# Reading a nanobody interface on a thiamine-phosphate synthase

The surface this nanobody covers is a patch of loops and strand, rich in arginine and aspartate, with helical residues along its edge. It belongs to a secondary thiamine-phosphate synthase enzyme from Methanosarcinales.

Target sequence: MMAVSTHYLSFSTGGNADIIDITDDVSDALSKSGLSGGTATIFAPGATGAVTTIEYESGLISDLKDMLERIAPQNIEYAHNLKWGDGNGHSHVRAALLGPSLSVPFSGGRMQLGTWQQIIFIDLDNRPRDRKLIVQIVGE

Starting nanobody: QVQLQESGGGLVQAGGSLRLSCAASGNTDGISSMGWYRQAPGKEREFVAGISSGVATYADSVKGRFTISRDNAKNTVYLQMNSLKPEDTAVYYCAADLIDDDPLYWGQGTQVTVSS

The predicted pose of the binder on its target:
């Protein structure tokens, strides 16, 4: 019989591609669910946050920030900024490209992540925010 | 809805200081962050400083000169502006966002004029 177990992660972020390793937080939510196999979905409500994986080490963190600046630079004109005046058009475009959710299978009570694969939340906004992510676990 | 009321703007000589205040009222339970933006004539509105429950962030142009602080009991944010320069002349807008909500709520703005 399949169960649904919903958990929340809450933290503050600094904006400007603040990249946070949330692997342990997701693992803790999975442990609390008591489920042994299924799928965990991590979802970032809002339009300026993203969830993906990376090898969480300083070189790749720097490389990811540099890549985001190359493909969606901060200091160009965005139609969003002309309309809303909040200066974060690059934030929205970056978040849409990366995506707000990740699905991770688990079995034996553990996520099926690779050895050097960490789950990250990226705050792409141009200002600090409090974030509340959803970890929804479906399984048995 | 969230309502924002700024105060503390005015005329000041270069090198001087001003302190802006912004009080939030209405449905304030879900406020994630508060902060300040500014708009000089003919320019886009730009981020100045923001504060969430645990983090403060500043634009590079004001870092070291401006300090943001928040009184959660009063739902009020303050911007202490020191070492003011003529290029800081702008209308300063208070802004707030809600957790899980992207649109900012804006105040009416307060004029800051820095004379040489």
């Amino acid at each position: 019989m399949m169960a649904v177990s919903t958990h929340y992660l809450s933290f503050s972020t600094g904006g400007n591609a603040d990249i946070i390793d949330i692997t342990d937080d997701v693992s803790d939510a999975l442990s609390k669910s008591g489920l042994s196999g299924g799928t965990a979905t991590i979802f970032a409500p809002g339009a300026t946050g993203a969830v993906t994986t990376i090898e969480y080490e300083s070189g790749l963190i720097s490389d990811l920030k540099d890549m985001l600046e190359r493909i969606a630079p901060q200091n160009i004109e965005y139609a969003h900024n002309l309309k809303w005046g909040d200066g974060n058009g690059h934030s929205h475009v970056r978040a849409a490209l990366l995506g707000p959710s990740l699905s991770v299978p688990f079995s034996g009570g553990r996520m099926q992540l690779g050895t050097w694969q960490q789950i990250i939340f990226i705050d792409l906004d141009n200002r600090p925010r409090d974030r509340k992510l959803i970890v929804q676990i479906v399984g048995e | 809805q969230v309502q924002l009321q700024e105060s503390g703007g005015g005329l000041v000589q270069a090198g001087g200081s001003l302190r802006l205040s912004c009080a939030a009222s209405g449905n304030t339970d879900g406020i994630s962050s508060m902060g300040w933006y500014r708009q000089a004539p003919g320019k886009e509105r730009e981020f100045v400083a923001g504060i969430s429950s645990g983090v403060a962030t500043y634009a590079d142009s004001v870092k070291g000169r401006f300090t943001i602080s928040r009184d959660n009991a009063k739902n009020t944010v303050y911007l202490q502006m020191n070492s003011l320069k003529p290029e800081d002349t702008a209308v300063y807008y208070c802004a707030a966002d809600l957790i899980d909500d992207d649109p900012l709520y804006w105040g009416q703005g307060t004029q800051v004029t820095v004379s040489s």

Numbering runs sequentially along each chain, and mutations always belong to the binder. All structures are computed, and every outcome comes from comparing predictions rather than measurements. Each candidate is built on, and judged against, the working design, the best so far.

## Thr57Tyr and Asp102Ile

Problem: Do Thr57Tyr and Asp102Ile weaken or strengthen the grip?

Solution: They weaken the predicted grip greatly. Originally, CDR2's Thr57 hydrogen-bonds to the target's Gly14 backbone, and CDR3's Asp102 forms a salt bridge with target Arg129. The candidate has no reliable pose, so its contacts are unknown.

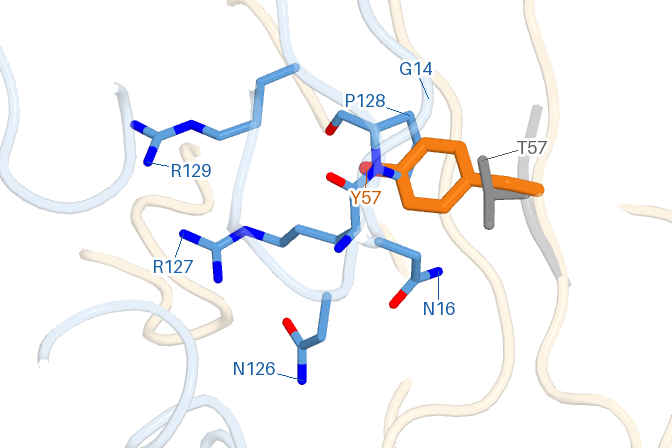
Thr57Tyr overlaid on the earlier pose near Gly14 and Pro128, with the old side chain gray, the new one orange and target residues blue. Here and below, any dashes link polar atoms that lie close in one sampled model; the discussion ignores those that don't recur across predictions.

## Gly50Tyr and Asp100Leu

Problem: Will Gly50Tyr and Asp100Leu let the binder engage more strongly?

Solution: No, far less strongly, the model predicts. Leu100 in CDR3 still touches target Pro45. In CDR2, where glycine grazed target Pro128, Tyr50 presses against it and Arg127. Framework contacts with target Gly85 and Asp86 disappear, suggesting that the ring displaces the binder.

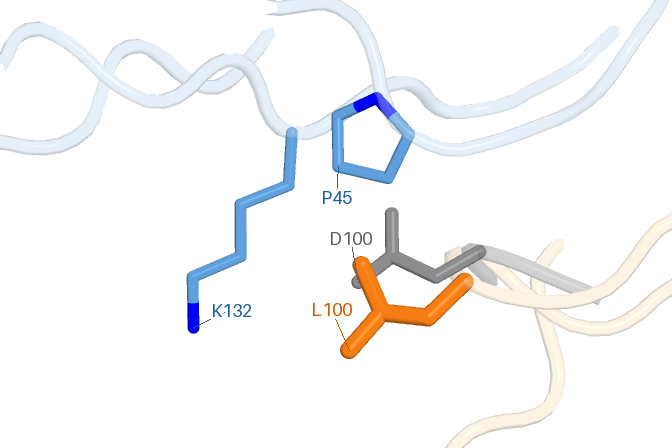
Asp100Leu beside target Pro45 and Lys132.

## Ser33Met and Ser52Ala

Problem: Is Ser33Met with Ser52Ala an upgrade?

Solution: Yes, a predicted upgrade, and it becomes the working design. CDR1's Met33 trades a hydrogen bond to the target's Pro128 backbone for packing against Arg127 and Pro128. CDR2's Ala52 stays against target Pro128 and Arg129. Nonpolar side chains plausibly suit the proline ring and arginine stems.

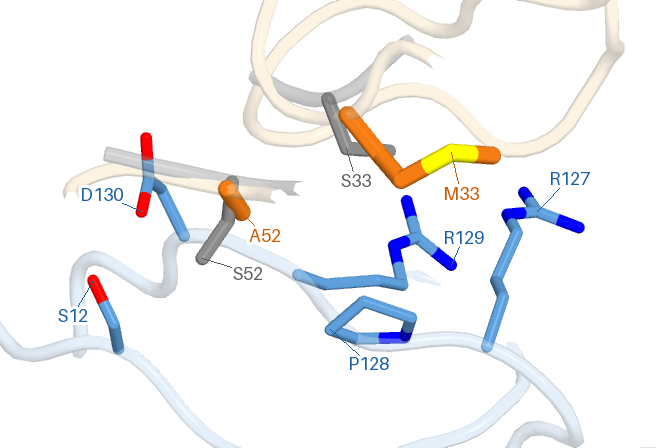
Ser33Met and Ser52Ala around target Arg127, Pro128 and Arg129.

## Ser53His and Asp102Gln

Problem: Are Ser53His and Asp102Gln positive, negative or null for affinity?

Solution: Negative, by prediction. CDR2's His53 still reaches target Asp130, but Gln102 loses the Arg129 salt bridge and every other steady target contact. Neighboring CDR3 contacts vanish too, suggesting that the aspartate anchors this loop.

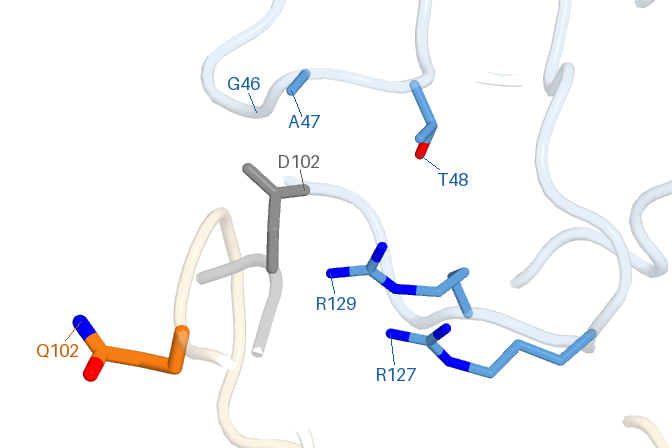
Asp102Gln near target Ala47, Arg127 and Arg129.

## Ser53Glu and Leu104Ile

Problem: How do Ser53Glu and Leu104Ile change the grip?

Solution: They weaken it in the model. Ile104 in CDR3 keeps leucine's contact with target Arg127. Glu53 replaces a hydrogen bond to target Asp130 with a nearby like charge, so repulsion is a reasonable suspect.

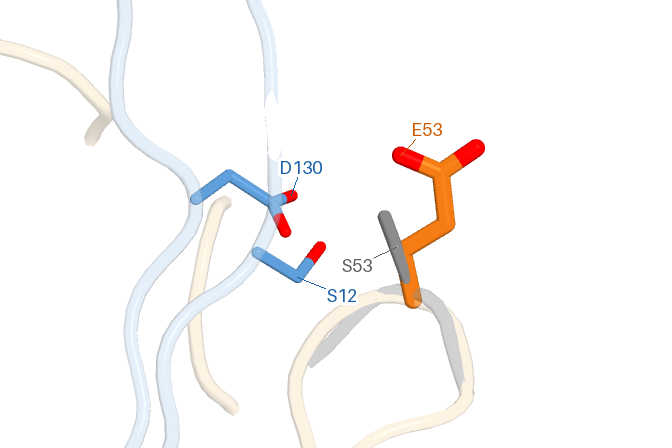
Ser53Glu near target Ser12 and Asp130.

## Asp97Gly and Asp102His

Problem: Will Asp97Gly and Asp102His make engagement stronger?

Solution: No, it is predicted to be much weaker, with no dependable pose. CDR3's Asp97 pairs with target Arg127 and Arg129, and Asp102 also with Arg129. Removing both acids probably leaves those arginines without partners.

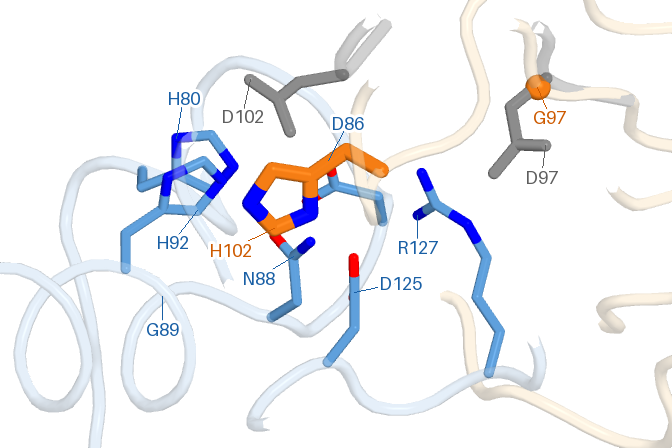
Asp97Gly and Asp102His overlaid on the earlier pose near target Asp86, His92 and Arg127.

## Gly50Glu and Asp97Tyr

Problem: Do Gly50Glu and Asp97Tyr amount to an upgrade?

Solution: No, a steep predicted downgrade, and the pose is again uncertain. Tyrosine cannot reproduce Asp97's salt bridges, and glutamate may crowd the space beside target Pro128.

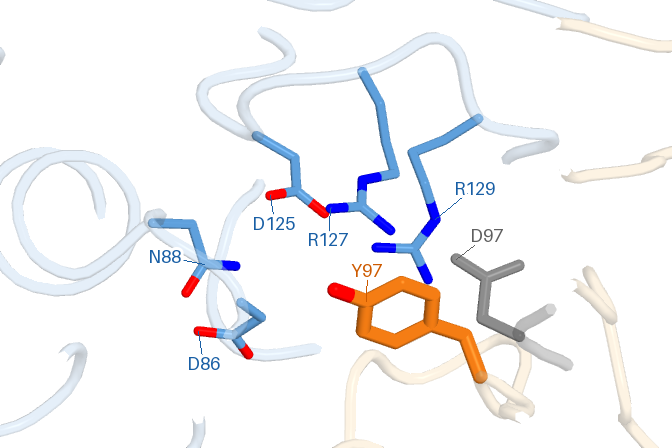
Asp97Tyr near target Asp86, Arg127 and Arg129.

## Ser32Asp and Thr57Val

Problem: How would you rate Ser32Asp and Thr57Val for affinity?

Solution: Strongly negative in the prediction. CDR1's Asp32 keeps serine's bond to the target's Asp130 backbone and gains a salt bridge with Arg129, but sits near Asp130's negative charge. Val57 lacks the hydroxyl that bonded to target Gly14. Either cost might outweigh the new bridge.

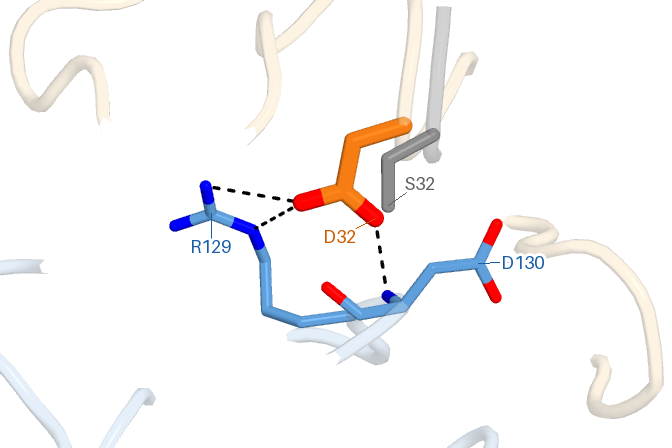
Ser32Asp beside target Arg129 and Asp130.

## Asp100Asn and Pro103Arg

Problem: Do Asp100Asn and Pro103Arg loosen or tighten the grip?

Solution: They tighten the predicted grip, and both carry forward. Asn100 touches target Pro45 as aspartate did, and neither residue at CDR3 position 103 makes steady contact here. The contacts do not explain the gain.

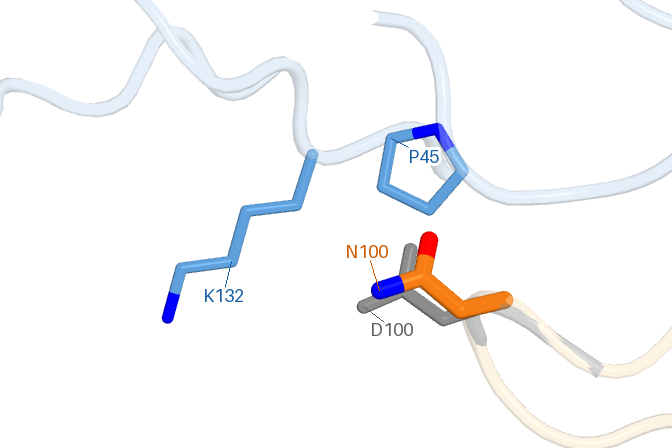
Asp100Asn beside target Pro45 and Lys132.

## Ser53Thr and Val55Ser

Problem: Will Ser53Thr and Val55Ser let the binder hold more strongly?

Solution: No, about as strongly in the model, so neither is kept. Thr53 retains the hydrogen bond to target Asp130 and adds another through its own backbone. CDR2's Ser55 exchanges packing on target Ser12 for a bond to the Thr13 backbone, perhaps an even trade.

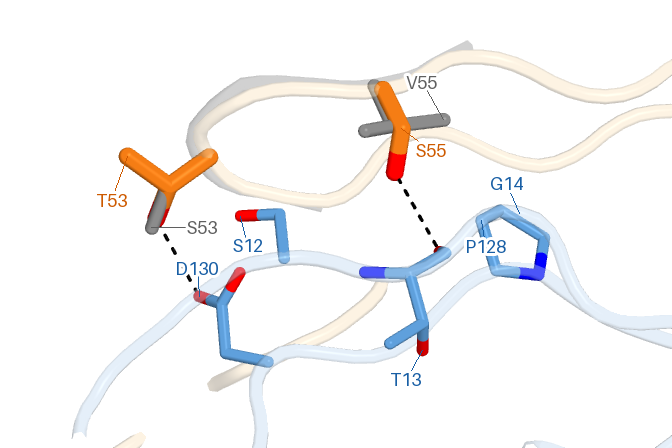
Ser53Thr and Val55Ser near target Ser12, Thr13 and Asp130.

## Ala52Leu and Asp101Lys

Problem: Is Ala52Leu with Asp101Lys an upgrade?

Solution: No, a large predicted downgrade. Leu52 extends to target Asp130, while binder Ser32 and Ser53 lose hydrogen bonds there, suggesting crowding. CDR3's Lys101 loses the backbone bond to target Arg129, whose charge may repel it.

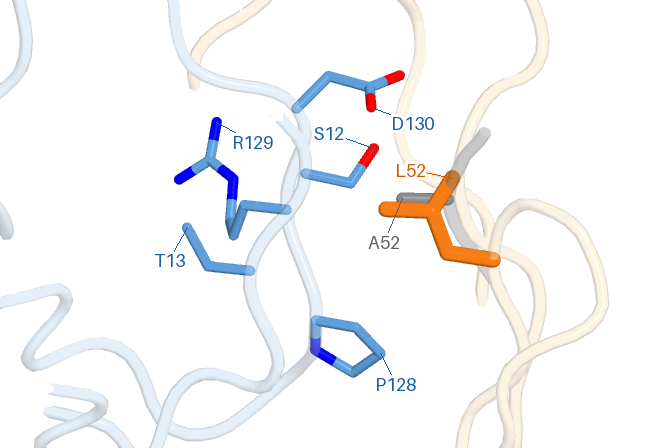
Ala52Leu among target Pro128, Arg129 and Asp130.

## Asp102Phe and Leu104Ile

Problem: Rate Asp102Phe and Leu104Ile for affinity.

Solution: Negative, the model suggests. Phe102 rests on target Pro45 and Gly46 but gives up the Arg129 salt bridge and hydrogen bonds to Ala47 and Arg127. Ile104 now only brushes target Arg127. Nonpolar packing seems a poor substitute for those polar links.

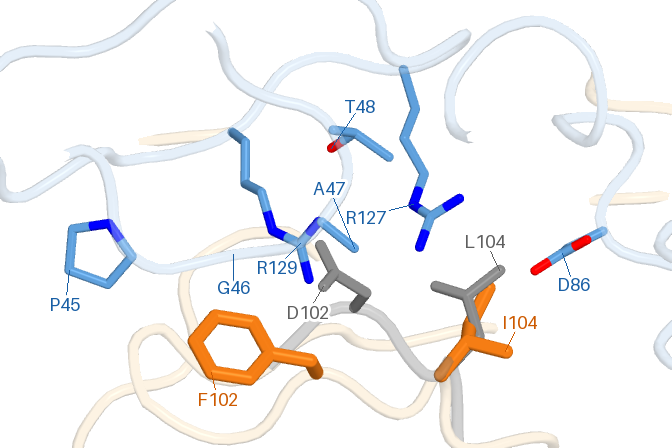
Asp102Phe and Leu104Ile near target Gly46, Arg127 and Arg129.

## Ala56Ile and Asp101Ser

Problem: Do Ala56Ile and Asp101Ser weaken or strengthen the grip?

Solution: Neither, the predicted grip is essentially unchanged, and the working design stands. CDR2 position 56 makes no lasting contact either way. Ser101 keeps the bond to target Arg129, which uses the binder's backbone and apparently needs no acid.

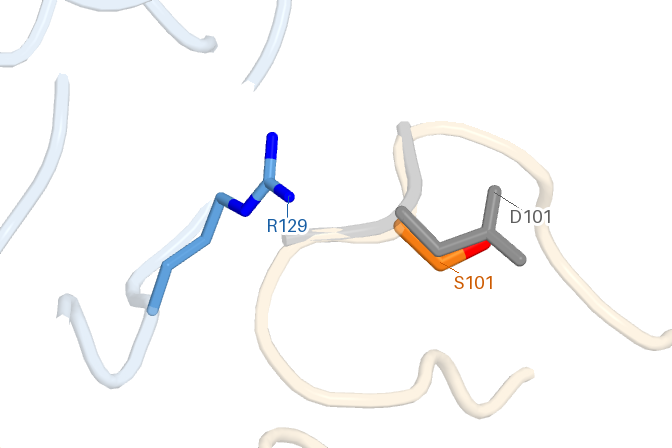
Asp101Ser beside target Arg129.

## Ser32Lys and Ile51Leu

Problem: Will Ser32Lys and Ile51Leu bring stronger engagement?

Solution: No, far weaker by prediction, with no trustworthy pose. Ser32 bonds to the target's Asp130 backbone, while CDR2's Ile51 hardly reaches Pro128. Lysine may be too long, or leucine may disturb the loop.

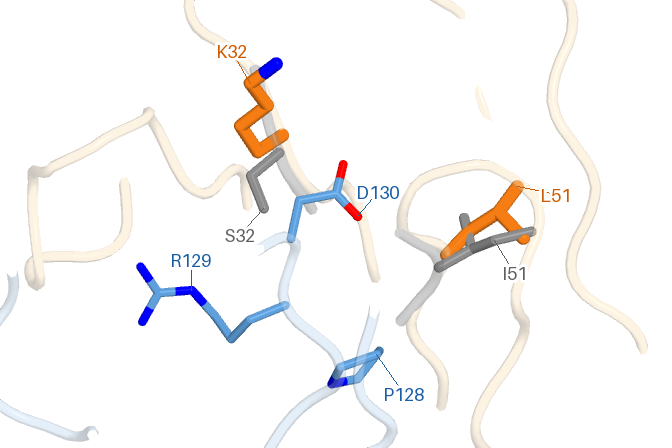
Ser32Lys and Ile51Leu near target Pro128, Arg129 and Asp130.

## Ile99Thr and Leu104Phe

Problem: Are Ile99Thr and Leu104Phe an upgrade?

Solution: No, a severe predicted downgrade. CDR3's Ile99 lies against target Asp130 and Lys132, which the smaller threonine only skims. Phe104 adds contact with target Asp86, but binder Arg45 and Asp102 each lose a hydrogen bond, possibly through crowding.

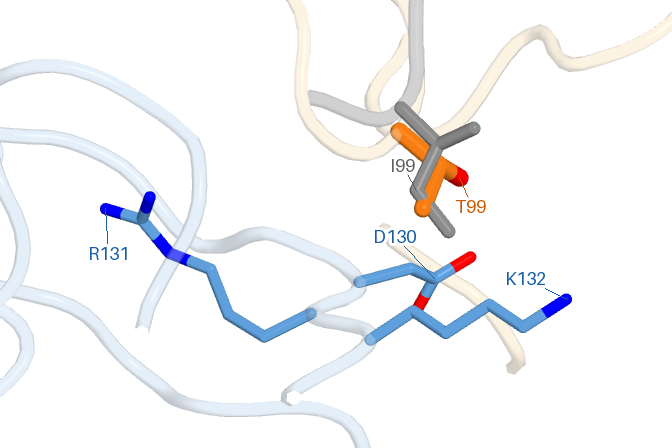
Ile99Thr beside target Asp130, Arg131 and Lys132.

## Asn100Leu and Asp102Phe

Problem: Are Asn100Leu and Asp102Phe positive, negative or null?

Solution: Negative for predicted affinity. Leu100 leaves target Pro45. Phe102 touches Pro45, Gly46 and Arg129 on the target but cannot form aspartate's salt bridge, which again looks costly.

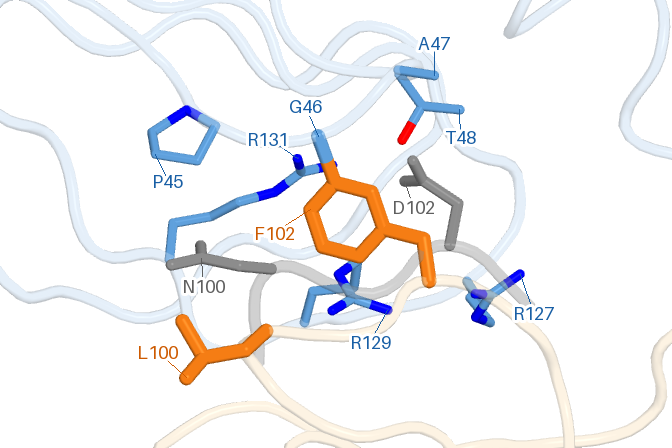
Asn100Leu and Asp102Phe near target Pro45, Gly46 and Arg129.

## Ser53Gln and Thr57Tyr

Problem: What do Ser53Gln and Thr57Tyr do to the grip?

Solution: They weaken it sharply in the model. Both reach further, Gln53 to target Ser10 and Phe11, and Tyr57 to Ser12 and Thr13. Yet the bond to target Gly14 goes, as do framework contacts with Gly85 and Asp86. The added bulk may shift the whole binder.

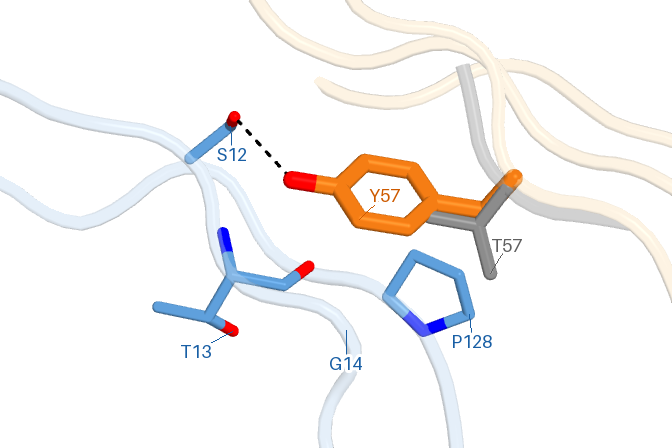
Thr57Tyr near target Ser12, Thr13 and Gly14, with the old binder overlaid on the new pose.

## Ser53Thr and Leu98Glu

Problem: Will Ser53Thr and Leu98Glu let the binder engage more strongly?

Solution: Yes, more strongly by prediction, and both are kept. Thr53 preserves the hydrogen bond to target Asp130, and its backbone now bonds to Ser12 and Asp130. CDR3's Glu98, like leucine, only grazes target Arg129, though opposite charges might help. Neither mutation can be credited alone.

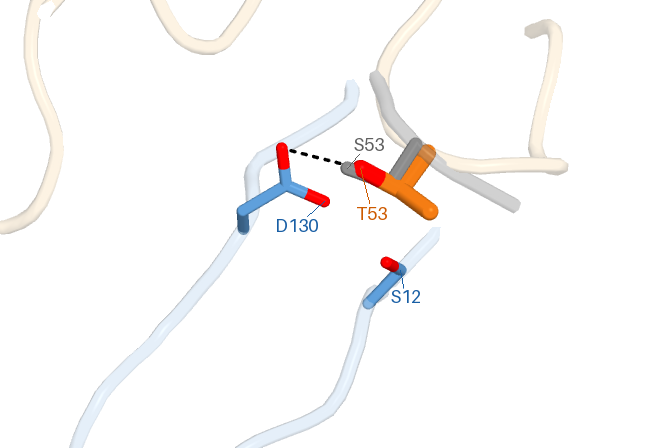
Ser53Thr beside target Ser12 and Asp130.

## What the target asks of a binder

The best design carries Ser33Met, Ser52Ala, Ser53Thr, Leu98Glu, Asp100Asn and Pro103Arg. It is predicted to bind far better than the start, with a confidently modelled interface.

Final nanobody: QVQLQESGGGLVQAGGSLRLSCAASGNTDGISMMGWYRQAPGKEREFVAGIATGVATYADSVKGRFTISRDNAKNTVYLQMNSLKPEDTAVYYCAADEINDDRLYWGQGTQVTVSS

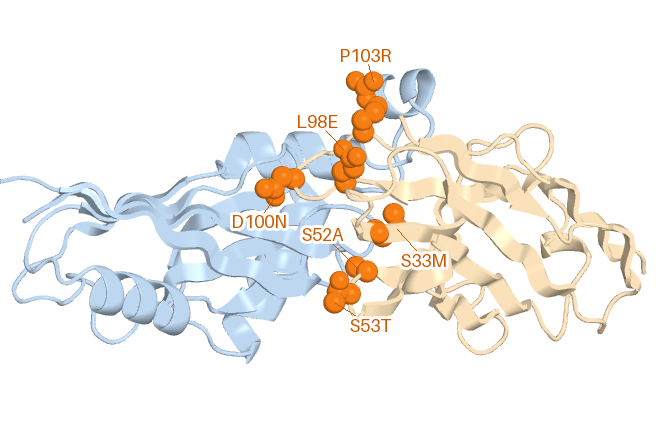
The final complex, with the target pale blue, the binder pale orange and mutated side chains as orange spheres.

The predictions favor a binder built around the target's Arg127 to Asp130 stretch. Binder Asp97 and Asp102 supply acids for the arginines, while Met33, Ala52, Ile99 and Leu104 provide nonpolar packing. Small hydroxyl side chains suit binder positions 32 and 53, facing target Asp130, and position 57, facing Gly14. At the edge, framework Tyr37, Arg45 and Trp106 meet target Gly85 and Asp86.

Because mutations come in pairs, individual preferences remain inferences. The predictions argue against removing either anchoring aspartate, placing acids beside target Asp130, or adding bulk at binder positions 50, 52 and 57, even when it creates new contacts.